User: The target is a DUF2281 domain-containing protein from Bacteroidota, possibly just one domain of it: MKGIIRYIKNDICAIELQNTFFVIFEDFLGISDVDDIVSGNLESLGETNIRNESKNMDLVGFLDDIYLNEDEAKEKLKS

The starting binder is this nanobody: QVQLVESGGGSVQAGGSLRLSCAASGSGGIILNNGWYRQAPGKQRELVAAINNDGITAYADFVKGRFTISRDNAKNTVYLQMNSLKPEDTAVYYCKARYLIDIETNEQEDYWGQGTQVTVSS

How does it sit?

Reply: All structures and binding outcomes here are computer predictions, not bench measurements. Numbering runs sequentially along each chain.

Binder Ala50, Asn52 and Ile56 in CDR2 pack around target Leu29, with Ile56 also reaching Phe28 and Val60. Binder Asn33, Asn52 and Arg98 hydrogen-bond to the target backbone at Leu29, Phe28 and Gly30 respectively, and Arg98 forms a salt bridge with target Asp11. In the framework, Leu47 rests on target Ile31 and Met57, Asp61 engages target Arg51 and Asn56, and Lys64 pairs with target Asp58.

User: What do binder substitutions Asn52Val and Ala58His in CDR2 do, with Lys96Thr in CDR3?

Reply: This candidate comes out far behind in the prediction, with no reliable pose. Valine cannot reproduce Asn52's hydrogen bond to the target backbone, and histidine may crowd target Leu29 and Met57. Lys96 only grazes the target in the parent, which is kept.

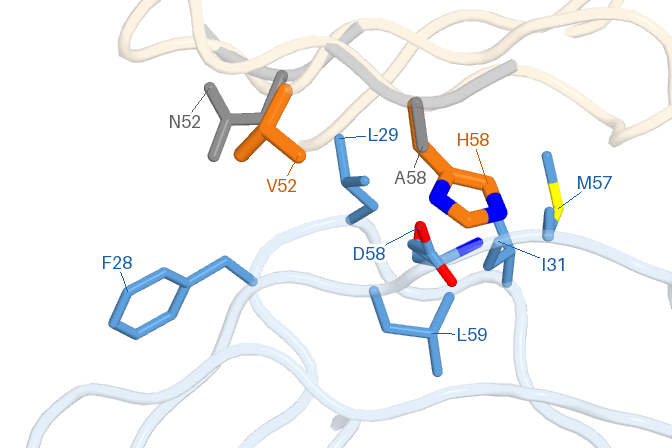
Ala58His and Asn52Val laid onto the parent's pose near target Phe28, Leu29 and Met57, with old side chains gray, new ones orange and target residues blue. Each close-up shows one of several predicted models, with close polar atoms joined by dashes; a bond that most other predictions lack is treated as absent in the text.

User: And Tyr59Phe in CDR2 with Asn106Ser in CDR3?

Reply: The prediction puts it about level, so the parent stays. Before and after, position 59 only brushes target Met57 and position 106 target Asn10, so the tyrosine hydroxyl seems dispensable.

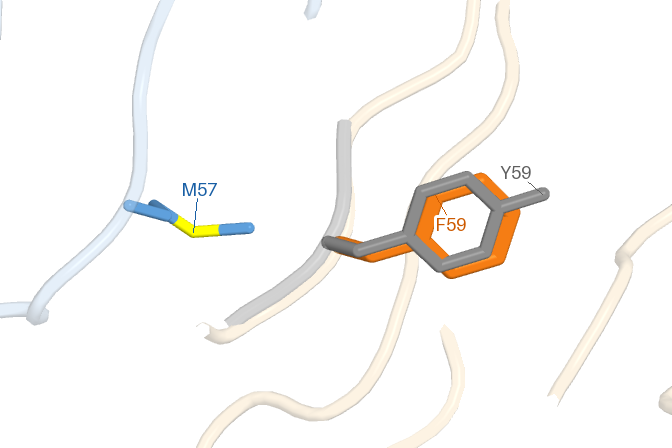
Tyr59Phe beside target Met57.

User: What about Asn33Gln in CDR1 with Asn52Ile?

Reply: It falls far behind, and no dependable pose emerges. Both asparagines bond to the target backbone in the parent. Glutamine may overreach, and isoleucine has no polar group to offer.

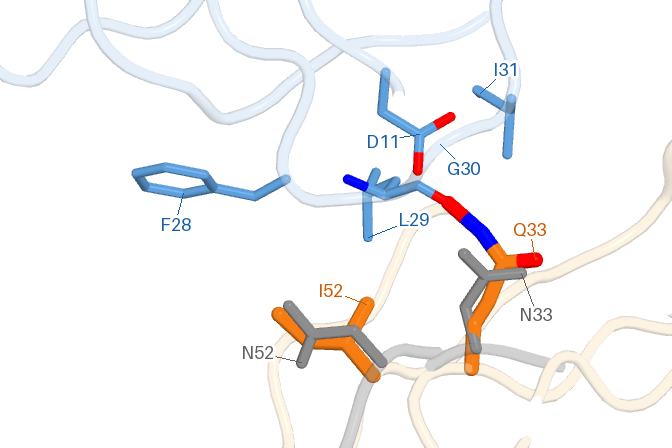
Asn33Gln and Asn52Ile near target Phe28, Leu29 and Gly30.

User: Asn52Ser, Tyr59Arg and Arg98Tyr?

Reply: These land far behind the parent, without a credible pose. Serine may be too short to reach the target's Phe28 backbone, tyrosine gives up the charge facing Asp11, and arginine adds charge at the edge. Their effects cannot be separated.

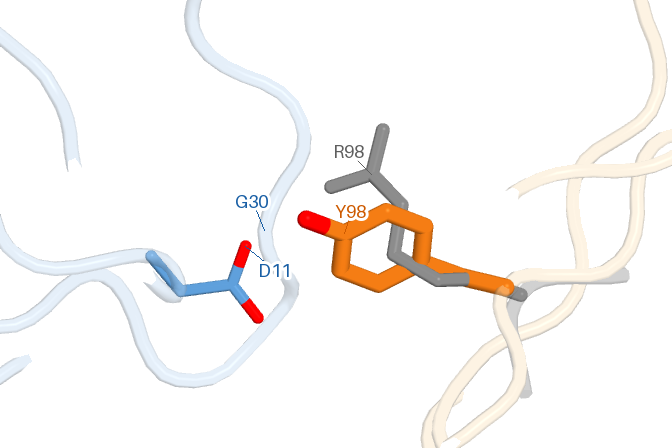
Arg98Tyr near target Asp11 and Gly30.

User: How about Ala50Leu and Ile51Val in CDR2, with Lys96Gln?

Reply: The candidate comes out far behind, its placement uncertain. Ile51 and Lys96 hardly meet the target, whereas Ala50 sits against target Leu29, where leucine may not fit.

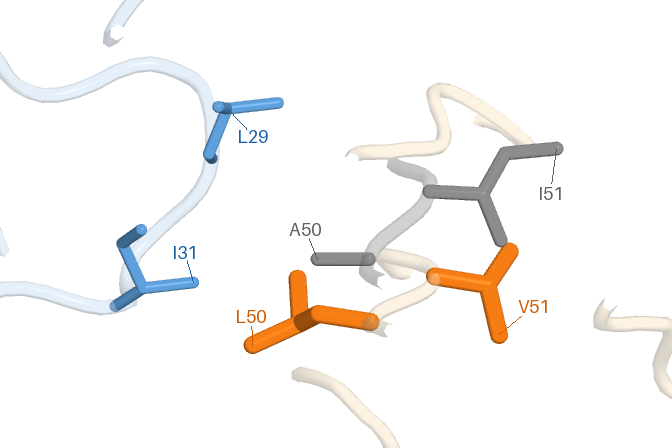
Ala50Leu and Ile51Val near target Leu29 and Ile31.

User: What follows from Asn33Asp with Asn106Ile?

Reply: The pair is behind in the prediction. Asp33 loses the bond to target Leu29's backbone, plausibly because aspartate lacks asparagine's hydrogen donor, and Ile106 leaves target Asn10. Binder Lys64 also loses its salt bridge, and Arg98 its bond to target Gly30.

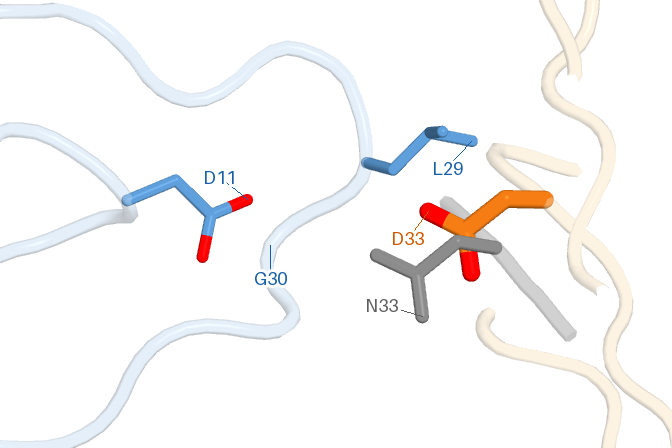
Asn33Asp near target Asp11, Leu29 and Gly30.

User: And Asn33Asp with Ile56Ala and Thr57Glu in CDR2?

Reply: This also trails the parent. The same bonds to the target backbone disappear, and little Ala56 gives up isoleucine's hydrophobic packing on target Phe28, Leu29 and Val60. Glu57 only skims the surface, and a new bond from binder Asn106 to target Asn10 does not compensate.

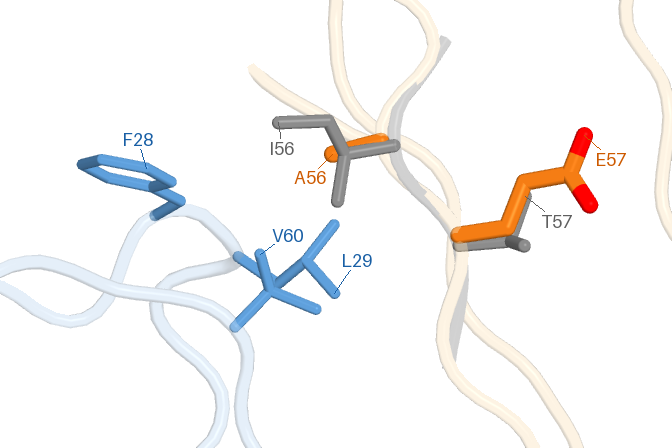
Ile56Ala and Thr57Glu near target Phe28, Leu29 and Val60.

User: Tyr59Trp with Arg98Gln?

Reply: It comes out roughly even, and the parent remains. Trp59 stays peripheral, while Gln98 trades the salt bridge with target Asp11 for a hydrogen bond. Binder Lys64 loses its salt bridge too, but Lys96 and Asn106 gain bonds to target Gly30 and Asn10, perhaps balancing the losses.

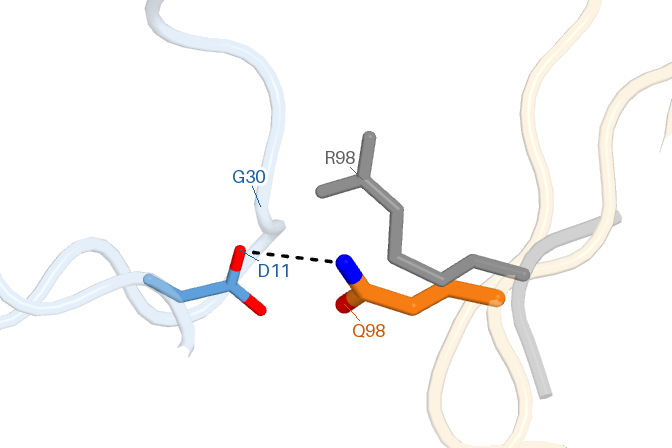
Arg98Gln near target Asp11 and Gly30.

User: What happens with Asn33Met, Ala50Trp and Ile56Trp?

Reply: The prediction places this far behind and finds no convincing pose. Methionine removes a hydrogen-bonding group, and the tryptophans probably overfill the space around target Leu29.

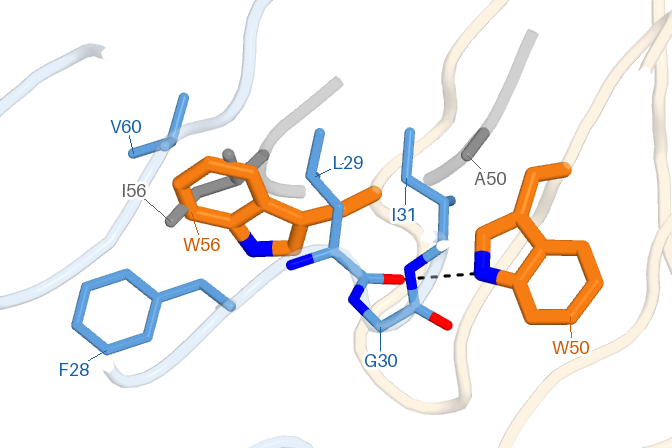
Ala50Trp and Ile56Trp near target Phe28, Leu29 and Val60.

User: Asn52Val, Thr57Ile and Asn106His?

Reply: Together they come out far behind, with no settled pose. Thr57 and Asn106 make only glancing contact in the parent, so losing Asn52's bond to target Phe28 is the likeliest cause.

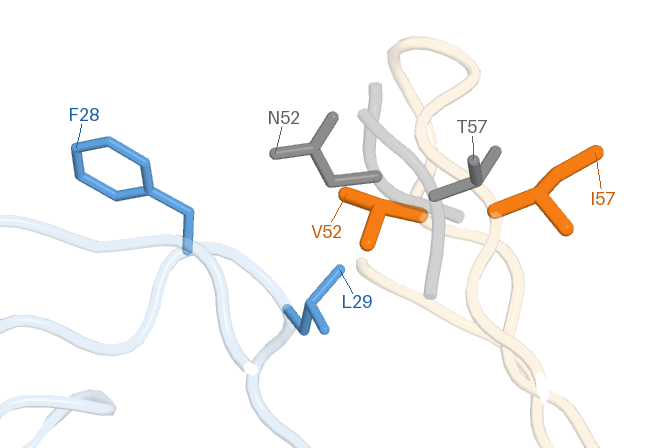
Asn52Val and Thr57Ile near target Phe28 and Leu29.

User: And Ala50Trp with Arg98Asn?

Reply: This ends up far behind, again lacking a trustworthy pose. Asparagine cannot keep the salt bridge to target Asp11, but the earlier Gln98 candidate tolerates that loss, so suspicion falls on tryptophan's bulk against target Leu29.

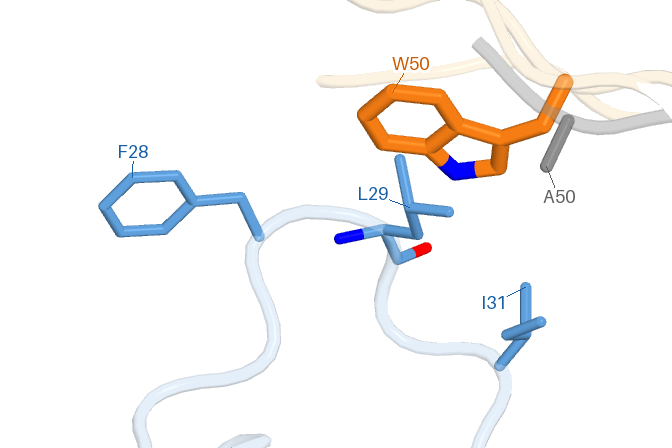
Ala50Trp near target Phe28, Leu29 and Ile31.

User: What about Asn106Asp and Gln108His, both in CDR3?

Reply: This candidate comes out ahead in the prediction and becomes the parent. Both positions go from brushing target Asn10 to engaging it: Asp106 hydrogen-bonds through its backbone and side chain, and His108 packs against it. That apparently outweighs binder Ile56 slipping off target Phe28.

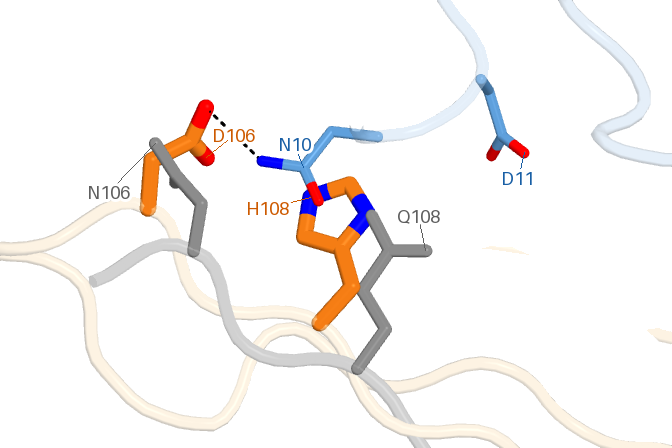
Gln108His and Asn106Asp near target Asn10 and Asp11.

User: From there, Asn52Ala, Arg98Lys and His108Asp?

Reply: They drop far behind the new parent. Ala52 still packs on target Leu29 but cannot bond to Phe28, Lys98 loses arginine's hold on Asp11 and Gly30, and Asp108 puts a negative charge beside negative Asp11. Nearby contacts shift both ways, and no single cause stands out.

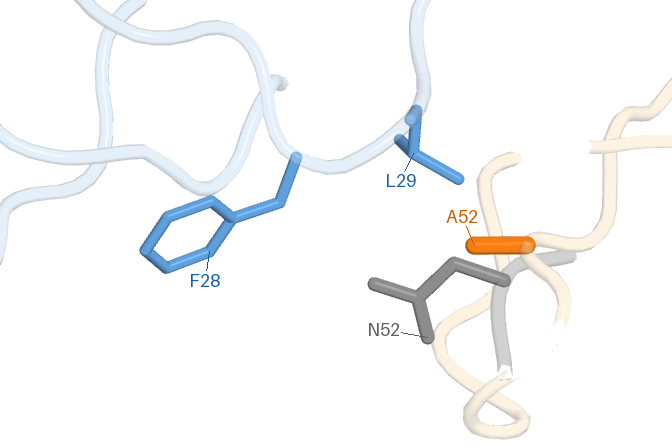
Asn52Ala near target Phe28 and Leu29.

User: How do Asn33Arg, Ala58Ser and, in CDR3, Glu107Arg fare?

Reply: They come out ahead and are carried forward. Asn33 packs on target Leu29 in the parent; the longer, positive Arg33 does so while also reaching Gly30 and forming a salt bridge with Asp11. Ser58's hydroxyl adds a bond to target Asp58's backbone that alanine cannot make, while position 107 remains out of contact. Binder Ala60 now packs on target Met57, though Lys64 approaches the like-charged target Arg51.

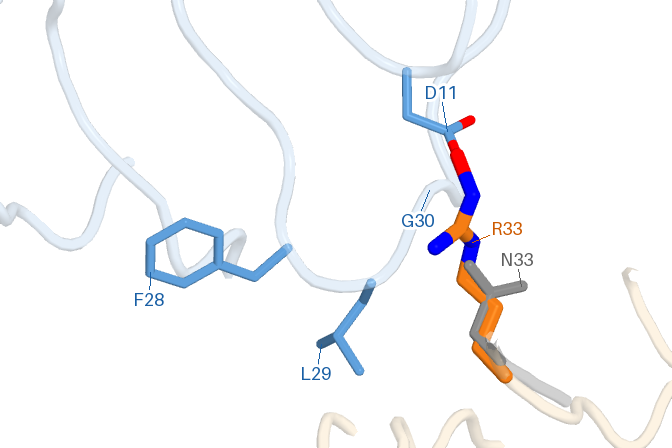
Asn33Arg near target Asp11, Leu29 and Gly30.

User: Then Asp54Arg in CDR2, with Arg98Thr and His108Gln?

Reply: The prediction puts this ahead, making it the parent. The contacts do not explain why: Arg54 merely grazes target Phe28, Gln108 packs on Asn10 as histidine does, and Thr98 abandons the salt bridge with Asp11. Binder Arg33 packs less on Asp11 but keeps its own salt bridge, perhaps making Arg98 redundant.

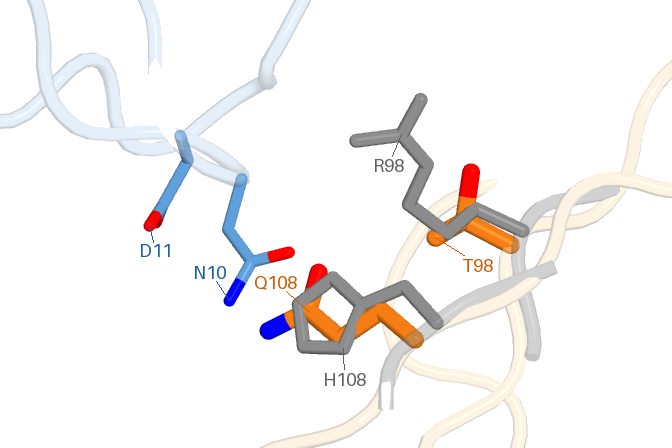
His108Gln and Arg98Thr near target Asn10 and Asp11.

User: Gly28Thr and Gly29Asn in CDR1, with Thr105Ile in CDR3?

Reply: There is essentially no predicted change, and the parent stands. None of these binder positions makes lasting contact with the target, before or after.

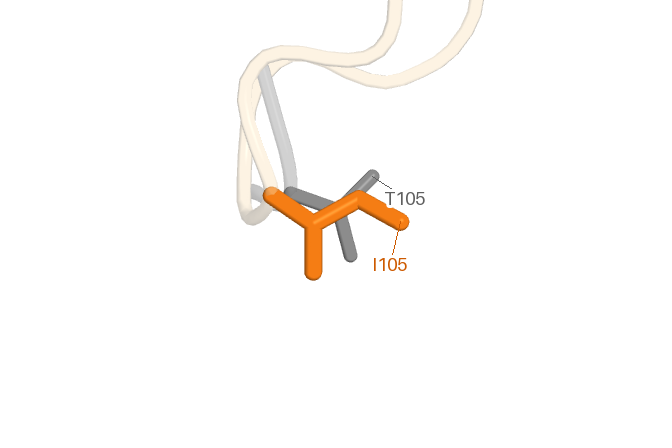
Thr105Ile, with no target residue close enough to be drawn.

User: Arg33Leu, Asn52Met and Ser58His?

Reply: That combination comes out far behind, with no reliable pose. It removes the side chains that pair with target Asp11 and bond to the backbone at Phe28 and Asp58. Histidine may also be too large for its site.

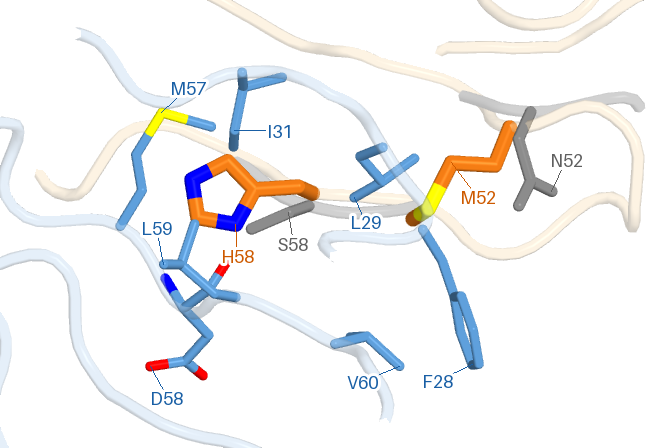
Ser58His and Asn52Met laid onto the parent's pose near target Phe28, Leu29, Met57 and Asp58.

User: And Arg33Lys with Ser58Thr?

Reply: The pair falls far behind in the prediction, which the contacts do not account for. Lys33 still pairs with target Asp11 and packs on Leu29. Thr58 keeps the bond to Asp58's backbone and adds packing on Leu29 and Met57. Its extra methyl might crowd them, or lysine might be a poor stand-in for arginine's broad tip.

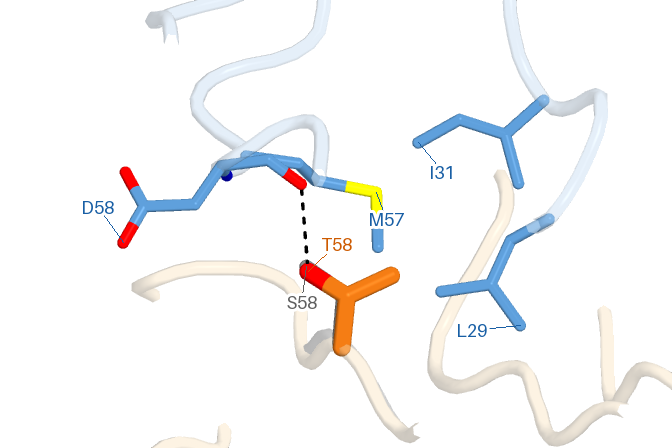
Ser58Thr near target Leu29, Met57 and Asp58.

User: Which design is best overall, and what does this target want?

Reply: The best is the parent carrying Asn33Arg, Asp54Arg, Ala58Ser, Arg98Thr, Asn106Asp and Glu107Arg, with position 108 back to glutamine. It comes out far ahead of the start in the prediction, with a confidently modelled interface: QVQLVESGGGSVQAGGSLRLSCAASGSGGIILRNGWYRQAPGKQRELVAAINNRGITSYADFVKGRFTISRDNAKNTVYLQMNSLKPEDTAVYYCKATYLIDIETDRQEDYWGQGTQVTVSS

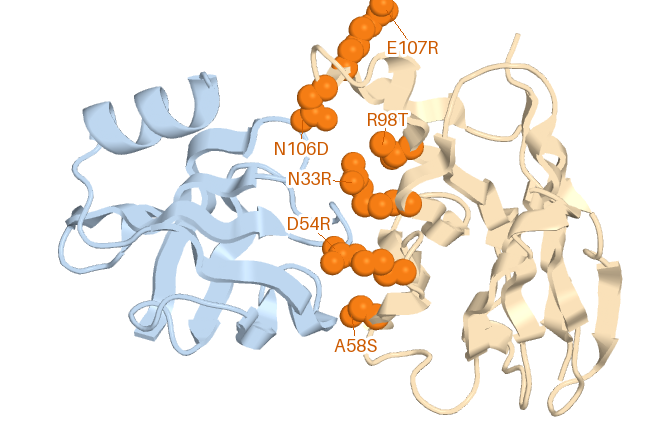
The whole final complex, with the target pale blue, the binder pale orange and side chains that differ from the start as orange spheres.

The predictions favor a close fit around target Leu29: small Ala50, hydrophobic Ile56, and Asn52 bonding to the target backbone. Around that core they favor Arg33 facing target Asp11, a small hydroxyl-bearing Ser58 at target Asp58's backbone, and polar Asp106 and Gln108 at target Asn10. The framework contributes Leu47 and Ala60 against target Met57, and Asp61 and Lys64 paired with target Arg51 and Asp58, though these positions are never varied.

The predictions disfavor replacing Asn52, adding bulk at binder position 50 or 58, and placing acids at 33 or 108, near target Asp11. Even conservative swaps can lose heavily while keeping their contacts. Because every candidate combines substitutions, these individual preferences remain inferences.